# Side-chain changes in a minibinder against a phosphopantetheine attachment site family protein

The site on this target, a phosphopantetheine attachment site family protein from Mycobacteriales, poses a problem of mixed chemistry. Its helices and loops present leucine, valine and alanine alongside acidic, basic and neutral polar groups. A binder must cover the nonpolar surface without leaving those groups cut off from both water and bonding partners.

Target sequence: MDLTAVEDIILGFLAEDDGCPIDELRQELLAGGRDLPVDSLLAVEVLVRVQNATGVKLPANPDTALALRSVRGFAMAVFSRLRGTEFGSQPA

Starting binder sequence, 64 residues: SFADLLSPEQRRAARRIAARFPNEADEIAEHLSYLAAYVPKSSPKRRLLRGTVAYLRRLVARRQ

Modelled complex:
């Protein structure tokens, strides 16, 4: 699973919640330079859904909160953990 | 308690999260608390978020 696949998972959950077509969200949140500062409730709900879908767990700390401020930052955090989780112990 | 000061909107948000993610609700509350620190103090969204966190933590505690 590459970074683009993780981005698509995140966008899919956002589109599901908004009812907005995923291509519009991709343009606004990734390609269009729109970056976030998203409704925090939505962001954390999507985080849990992504964790359940991927098996990744992001720690509740300032770094995760900063990453959640954009789709790209969120996807990078998940992708980094996917590679670590695939070959190692789960982080606490 | 802080939970009793919530608006109806804040209570609805917390109840939806607790119902949808019963096993992750305390984790959600922790994430939300860190996100609230990045919301400007002048924004009404900060107060909404902190109230939601407090109410969600109360709901989780009562579920045992």
């Amino acid at each position: 699973m590459d970074l683009t696949a993780v981005e698509d998972i995140i966008l899919g959950f956002l589109a599901e919640d908004d009812g907005c077509p995923i291509d519009e969200l991709r343009q606004e949140l990734l390609a269009g330079g729109r970056d976030l500062p998203v409704d925090s409730l939505l962001a954390v709900e999507v985080l849990v859904r992504v964790q359940n879908a991927t098996g990744v767990k992001l720690p509740a700390n300032p770094d995760t909160a900063l990453a959640l401020r954009s789709v790209r930052g969120f996807a990078m955090a998940v992708f980094s953990r996917l590679r670590g989780t695939e070959f190692g112990s789960q982080p606490a | 308690s802080f939970a009793d000061l919530l608006s109806p909107e804040q209570r609805r948000a917390a109840r939806r999260i607790a119902a949808r993610f019963p096993n992750e609700a305390d984790e959600i509350a922790e994430h939300l608390s860190y996100l609230a620190a990045y919301v400007p103090k002048s924004s009404p969204k900060r107060r909404l978020l902190r109230g939601t966190v407090a109410y969600l933590r109360r709901l989780v505690a009562r579920r045992q």

All structures and binding outcomes described here are computed rather than measured.

In the starting model, binder helix 2 supplies most of the interface, running from target Gln51 and Lys57 across Val44 to Ala65 and Leu66. Binder helix 1 and the following loop lie near target Glu45, Val48 and Arg49, while helix 3 reaches target Ser40. Each candidate carries one change to the baseline, the best design so far, and is compared with it. Changes are always to the binder.

## Phe21 to Thr

Following Phe21 to Thr, the target is predicted to be bound less well than by the baseline. From the binder loop, the phenyl ring rests against target Glu45, Val48 and Arg49. Threonine makes no lasting contact, probably because it is too short to reach them. Phe21 stays.

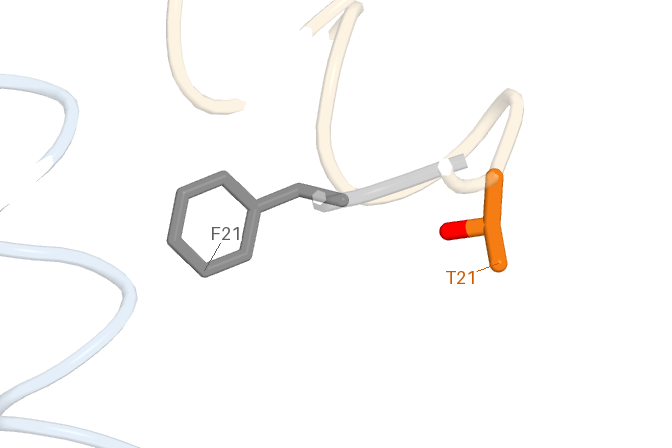
Phe21 to Thr, with the old binder laid onto the new pose and no target residue near enough to draw; close-ups show old side chains in gray, new ones in orange and target residues in blue. The close-ups each come from a single predicted structure, whose polar contacts are dashed; the description keeps to bonds found in a majority of the models.

## Leu35 to Val

Leu35 to Val makes the binder engage the target about equally well in the prediction. In helix 2, leucine touches target Ser40, Ala65 and Leu68, whereas valine keeps only Ala65. New packing of binder Tyr38 against target Pro62 may offset the loss. The change is not adopted.

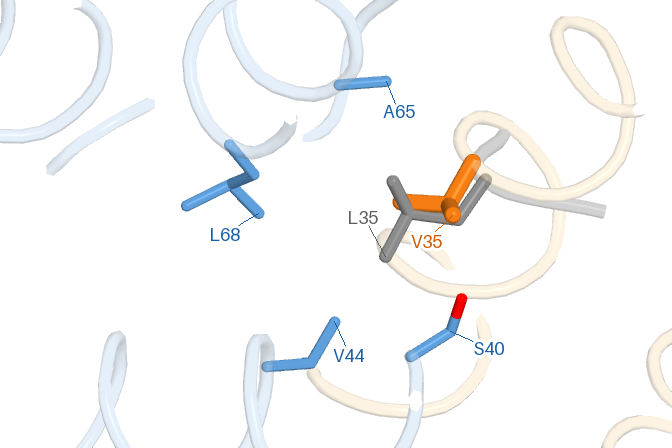
Leu35 to Val, with target Ser40, Val44, Ala65 and Leu68.

## Ile28 to Glu

Predicted affinity after Ile28 to Glu is greatly reduced. This helix 2 isoleucine sits against target Val44 and Val48, which offer a carboxylate nothing in exchange for its lost water. That explanation is an inference, since the candidate cannot be placed reliably on the target. Ile28 is retained.

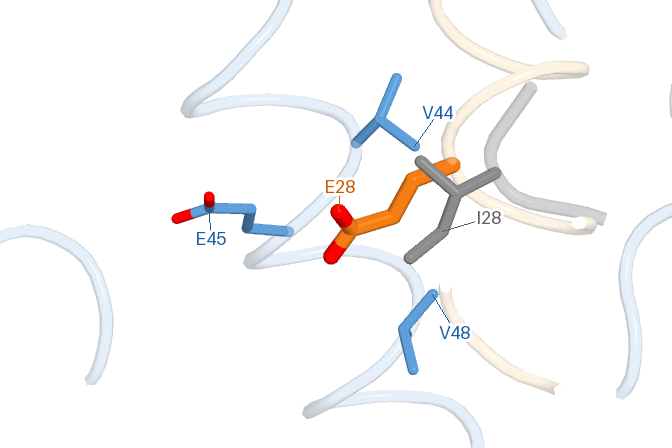
Ile28 to Glu, laid onto the earlier design's pose, with target Val44, Glu45 and Val48.

## Leu32 to Thr

The affinity prediction for Leu32 to Thr shows no real departure from the baseline, which stands. Leucine in helix 2 meets target Ser40, Leu41 and Val44, while threonine meets only Leu41. Binder Leu35 loses target Ser40, and binder Tyr38 loses its hydrogen bond to the target Pro62 backbone. In possible compensation, binder Leu35 and Val39 gain contact with target Val38, and Val39 also reaches target Asp39.

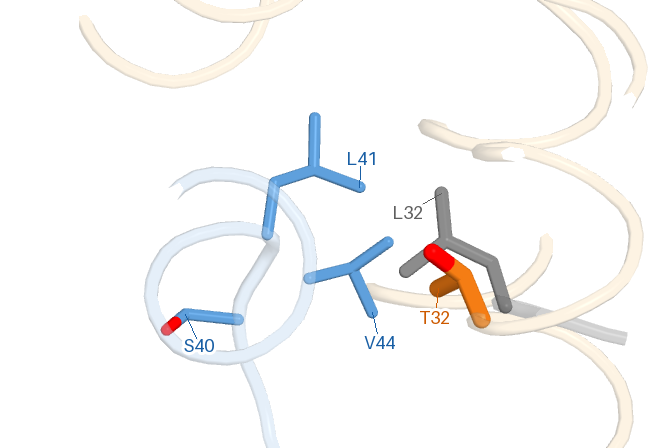
Leu32 to Thr, with target Ser40, Leu41 and Val44.

## His31 to Tyr

With His31 to Tyr, modelled binding deteriorates sharply. Histidine projects from helix 2 among target Val44, Leu47, Ala60 and Thr64. The larger tyrosine plausibly overfills this space, although the candidate yields no trustworthy arrangement in which to check. His31 is kept.

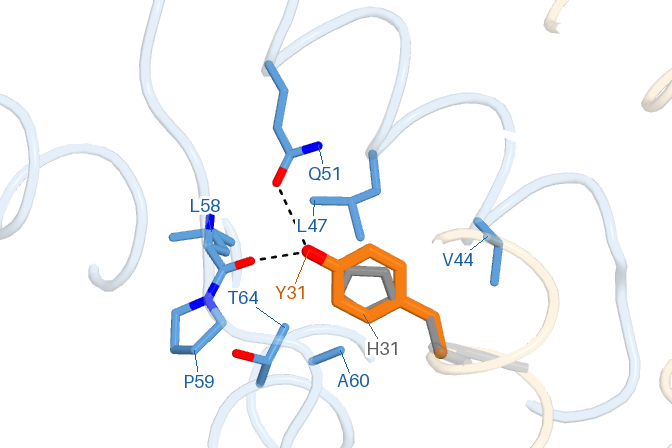
His31 to Tyr, with surrounding target residues including Val44, Leu47, Ala60 and Thr64.

## Tyr38 to Leu

Following Tyr38 to Leu, the target is expected to be bound better than by the baseline. The helix 2 tyrosine lies against target Ala65 and Leu66 and hydrogen-bonds to the backbone of Pro62. Leucine gives up that bond, keeps the packing and adds target Arg69. An aliphatic fit may therefore matter more here than a hydrogen bond that water can replace. Leu38 enters the baseline.

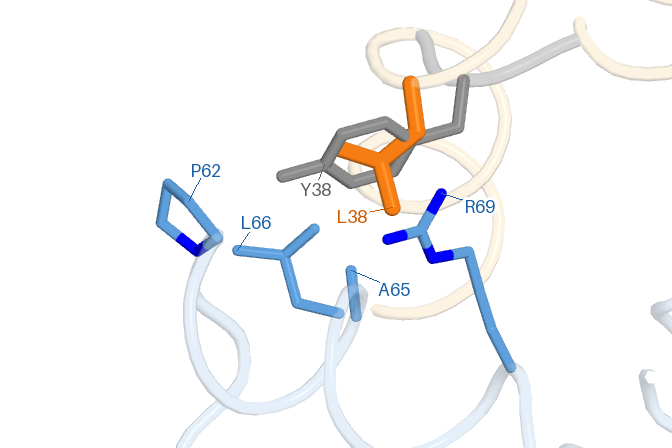
Tyr38 to Leu, with target Pro62, Ala65, Leu66 and Arg69.

## Leu32 to Pro

Leu32 to Pro makes predicted binding far weaker, and the change is dropped. Leucine covers target Ser40, Leu41 and Val44, but the proline candidate has no dependable placement. Proline lacks the amide hydrogen that a helix needs, so it probably distorts helix 2. The tolerance of threonine suggests that lost bulk alone is not the cause.

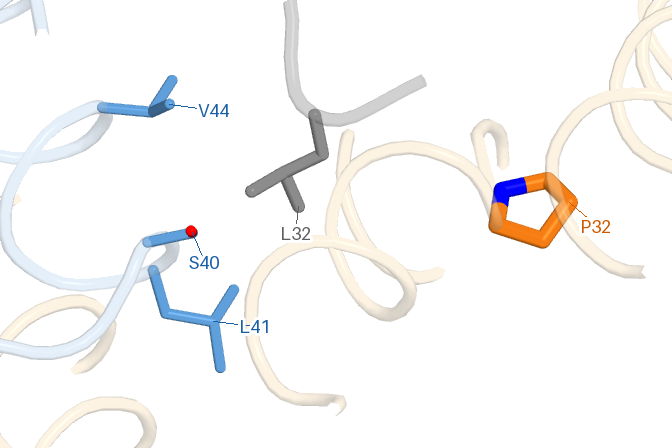
Leu32 to Pro, laid onto the earlier design's pose, with target Ser40, Leu41 and Val44.

## Tyr34 to Arg

Computed affinity after Tyr34 to Arg is essentially unchanged. Tyrosine extends from helix 2 along target Ala60, Asn61 and Pro62. Arginine still lies against Asn61 and Pro62 and hydrogen-bonds to the Ala60 backbone, while binder His31 gains a hydrogen bond to the backbone of target Leu58. These bonds may only repay the cost of displacing water. Tyr34 remains.

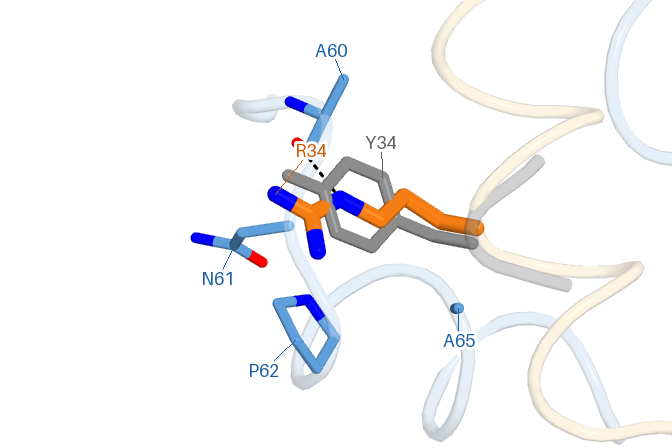
Tyr34 to Arg, with target Ala60, Asn61, Pro62 and Ala65.

## Leu32 to Glu

The affinity prediction for Leu32 to Glu shows a steep decline from the baseline. No credible complex emerges, so the new contacts are unknown. In leucine's place, glutamate would bring a charge against target Ser40, Leu41 and Val44, and burying it is likely much costlier than burying neutral threonine. Leu32 is kept.

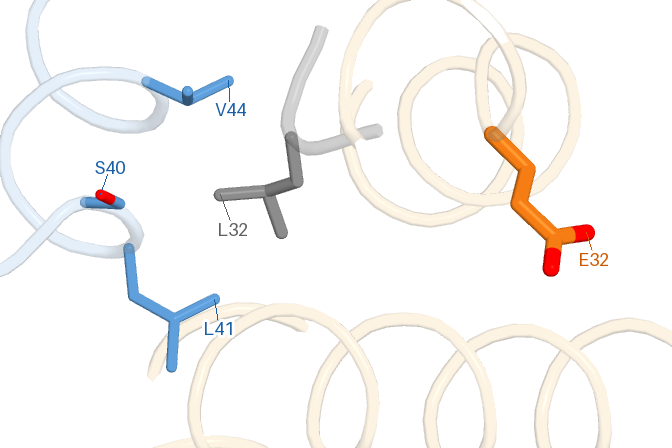
Leu32 to Glu, laid onto the earlier design's pose, with target Ser40, Leu41 and Val44.

## Leu49 to Asn

With Leu49 to Asn, predicted binding deteriorates, and leucine stays. This helix 3 residue only grazes target Ser40 in the baseline. Asparagine brushes target Val38, Asp39 and Ser40, and binder Lys45 gains contact with target Asp39. These contacts do not explain the decline; asparagine may support the binder's own helical fold less well.

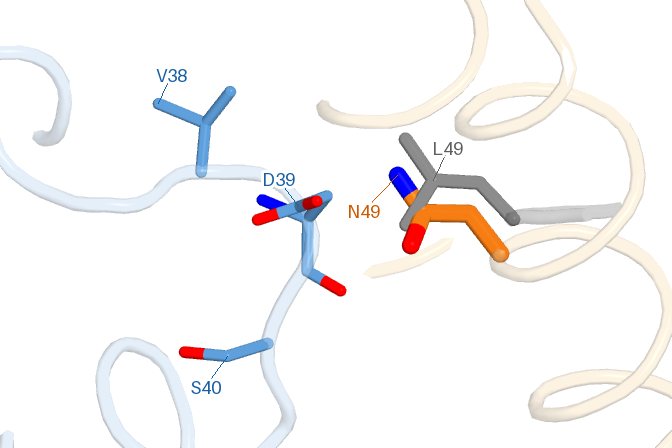
Leu49 to Asn, with target Val38, Asp39 and Ser40.

## Phe21 to Arg

Following Phe21 to Arg, the target is predicted to be held more weakly than by the baseline. The ring's packing against target Glu45, Val48 and Arg49 disappears, and arginine finds no stable partner, even in Glu45. Length alone thus seems unable to replace a broad nonpolar face. The change is discarded.

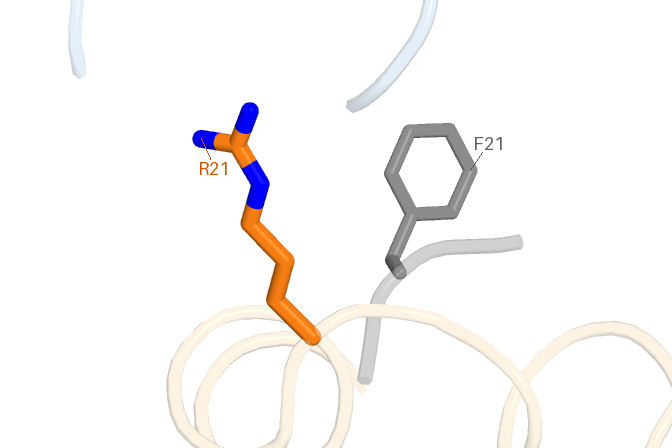
Phe21 to Arg, with the old binder laid onto the new pose and no target residue near enough to draw.

## Tyr34 to Met

Tyr34 to Met makes no appreciable difference to modelled binding. Methionine loses target Ala60 but preserves the packing against Asn61 and Pro62. Tyrosine and arginine share those contacts, suggesting that several kinds of long side chain can cover this surface. The baseline keeps tyrosine.

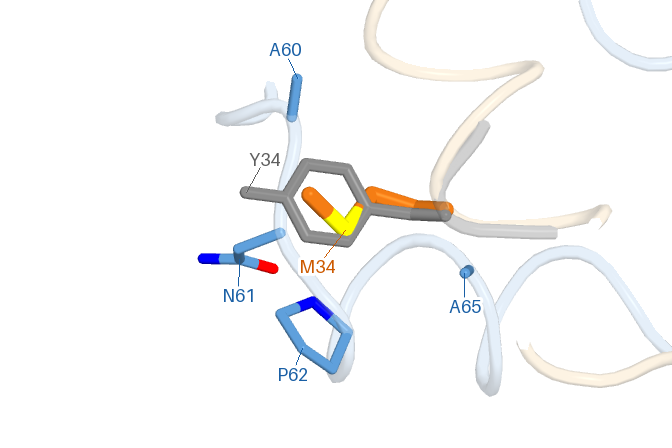
Tyr34 to Met, with target Ala60, Asn61, Pro62 and Ala65.

## Phe21 to Leu

Expected affinity after Phe21 to Leu is reduced. Leucine only skims target Glu45, Val48 and Arg49, where the ring sits closely. Binder Ala13 gains contact with target Leu41, while binder Leu38 loses target Arg69. Together with the threonine and arginine results, this suggests that ring size and shape matter beyond hydrophobicity. Phe21 is retained.

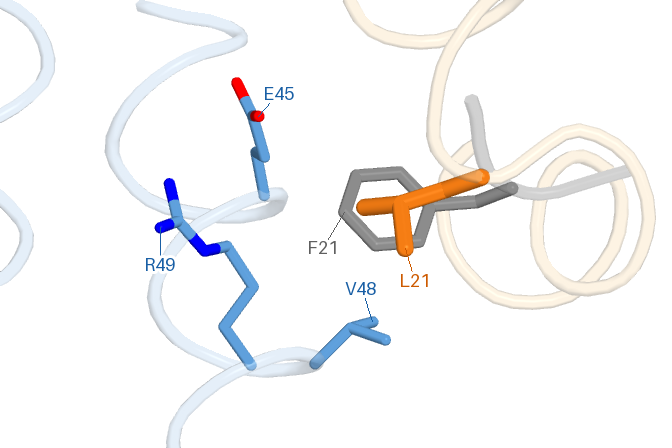
Phe21 to Leu, with target Glu45, Val48 and Arg49.

## Arg20 to Trp

The affinity prediction for Arg20 to Trp shows a decline from the baseline. There, the helix 1 arginine forms salt bridges with target Asp17 and Glu45, which apparently outweigh its proximity to the like-charged target Arg49. Tryptophan holds no consistent contact, and binder Leu32 loses target Ser40. Binder Lys45 and Leu49 now meet target Asp39, the lysine with a salt bridge, but this seems insufficient. Arg20 stays.

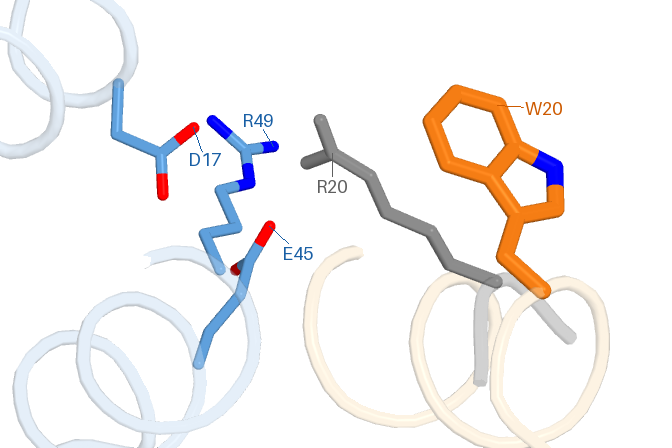
Arg20 to Trp, with target Asp17, Glu45 and Arg49.

## Ala14 to Val

With Ala14 to Val, computed binding improves over the baseline. Both side chains make only glancing contact from helix 1 with target Leu41, so the contacts do not account for the gain. Valine might fill space at the interface edge or within the binder. Val14 is carried forward with Leu38.

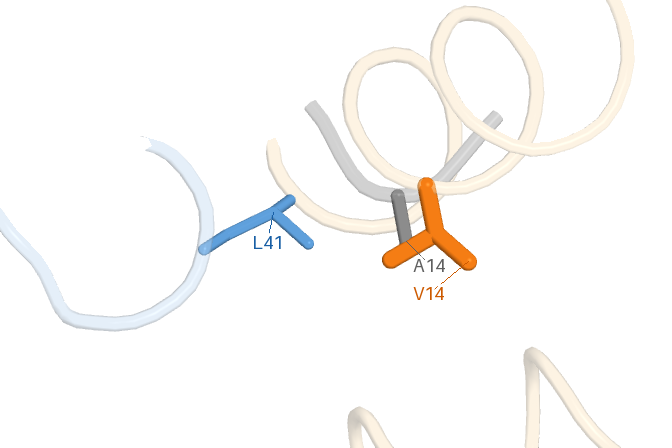
Ala14 to Val, with target Leu41.

## Leu35 to Gln

Following Leu35 to Gln, the target is expected to be bound about as well as by the baseline, where leucine touches target Ala65 and Leu68. Glutamine leaves Leu68, lies against target Ser40 and Ala65, and hydrogen-bonds to Ser40 and the Ala65 backbone. Binder Leu38 loses target Arg69. Polar gains appear to balance packing losses, and Leu35 remains.

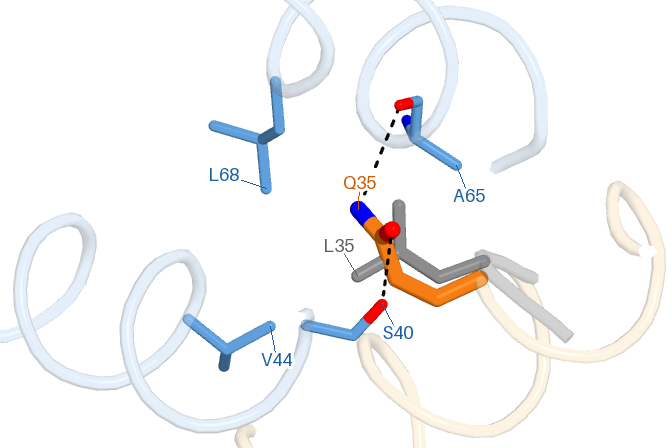
Leu35 to Gln, with target Ser40, Val44, Ala65 and Leu68.

## Ile17 to Ser

Ile17 to Ser makes predicted binding stronger. Serine in helix 1 preserves isoleucine's contacts with target Leu41 and Glu45 and adds a hydrogen bond to Glu45. Binder Arg20 also regains the salt bridge to target Asp17 seen in an earlier baseline. A small hydroxyl plausibly suits this acidic neighbourhood better than a branched hydrocarbon. Ser17 is adopted.

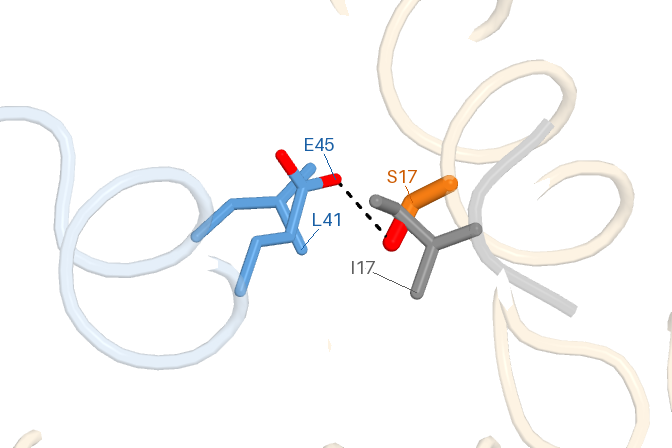
Ile17 to Ser, with target Leu41 and Glu45.

## Ala14 to Val, Ile17 to Ser and Tyr38 to Leu together

The best design overall combines these changes. It is predicted to bind far better than the starting design, and its interface is modelled with confidence.

Final binder sequence: SFADLLSPEQRRAVRRSAARFPNEADEIAEHLSYLAALVPKSSPKRRLLRGTVAYLRRLVARRQ

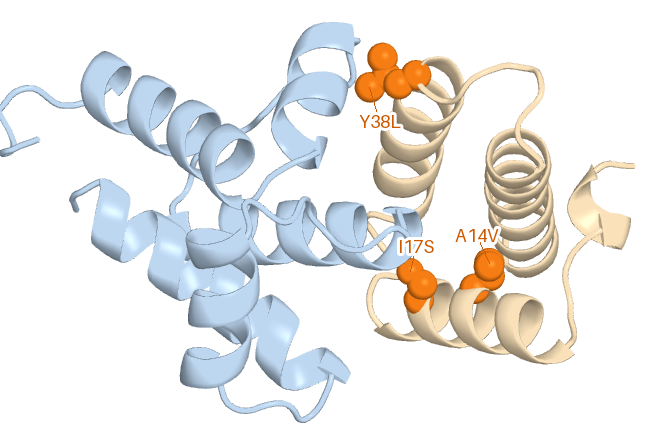
The whole final complex, with the target in pale blue, the binder in pale orange and the side chains that differ from the start as orange spheres.

The predictions favor an intact helix 2 fitted closely over the nonpolar patch around target Val44 and Val48. On the binder, this means hydrophobic Ile28, compact His31 and the aromatic loop residue Phe21, which outperforms threonine, arginine and leucine. Binder position 32 accepts leucine or threonine, and position 38 prefers leucine to tyrosine against target Ala65, Leu66 and Arg69.

Beside target Asp17 and Glu45, the predictions favor polar partners, namely binder Ser17 and Arg20. Binder Glu24 meets target Val48, and binder Glu27 pairs with target Gln51 and Lys57, but their importance is untested. Binder Val14 and Leu49 are preferred despite marginal contact. Positions 34 and 35 are permissive, and added hydrogen bonds there bring no predicted gain.

The changes most to avoid, according to the predictions, are a negative charge at binder position 28 or 32, proline within helix 2 at position 32, and the larger tyrosine ring at position 31.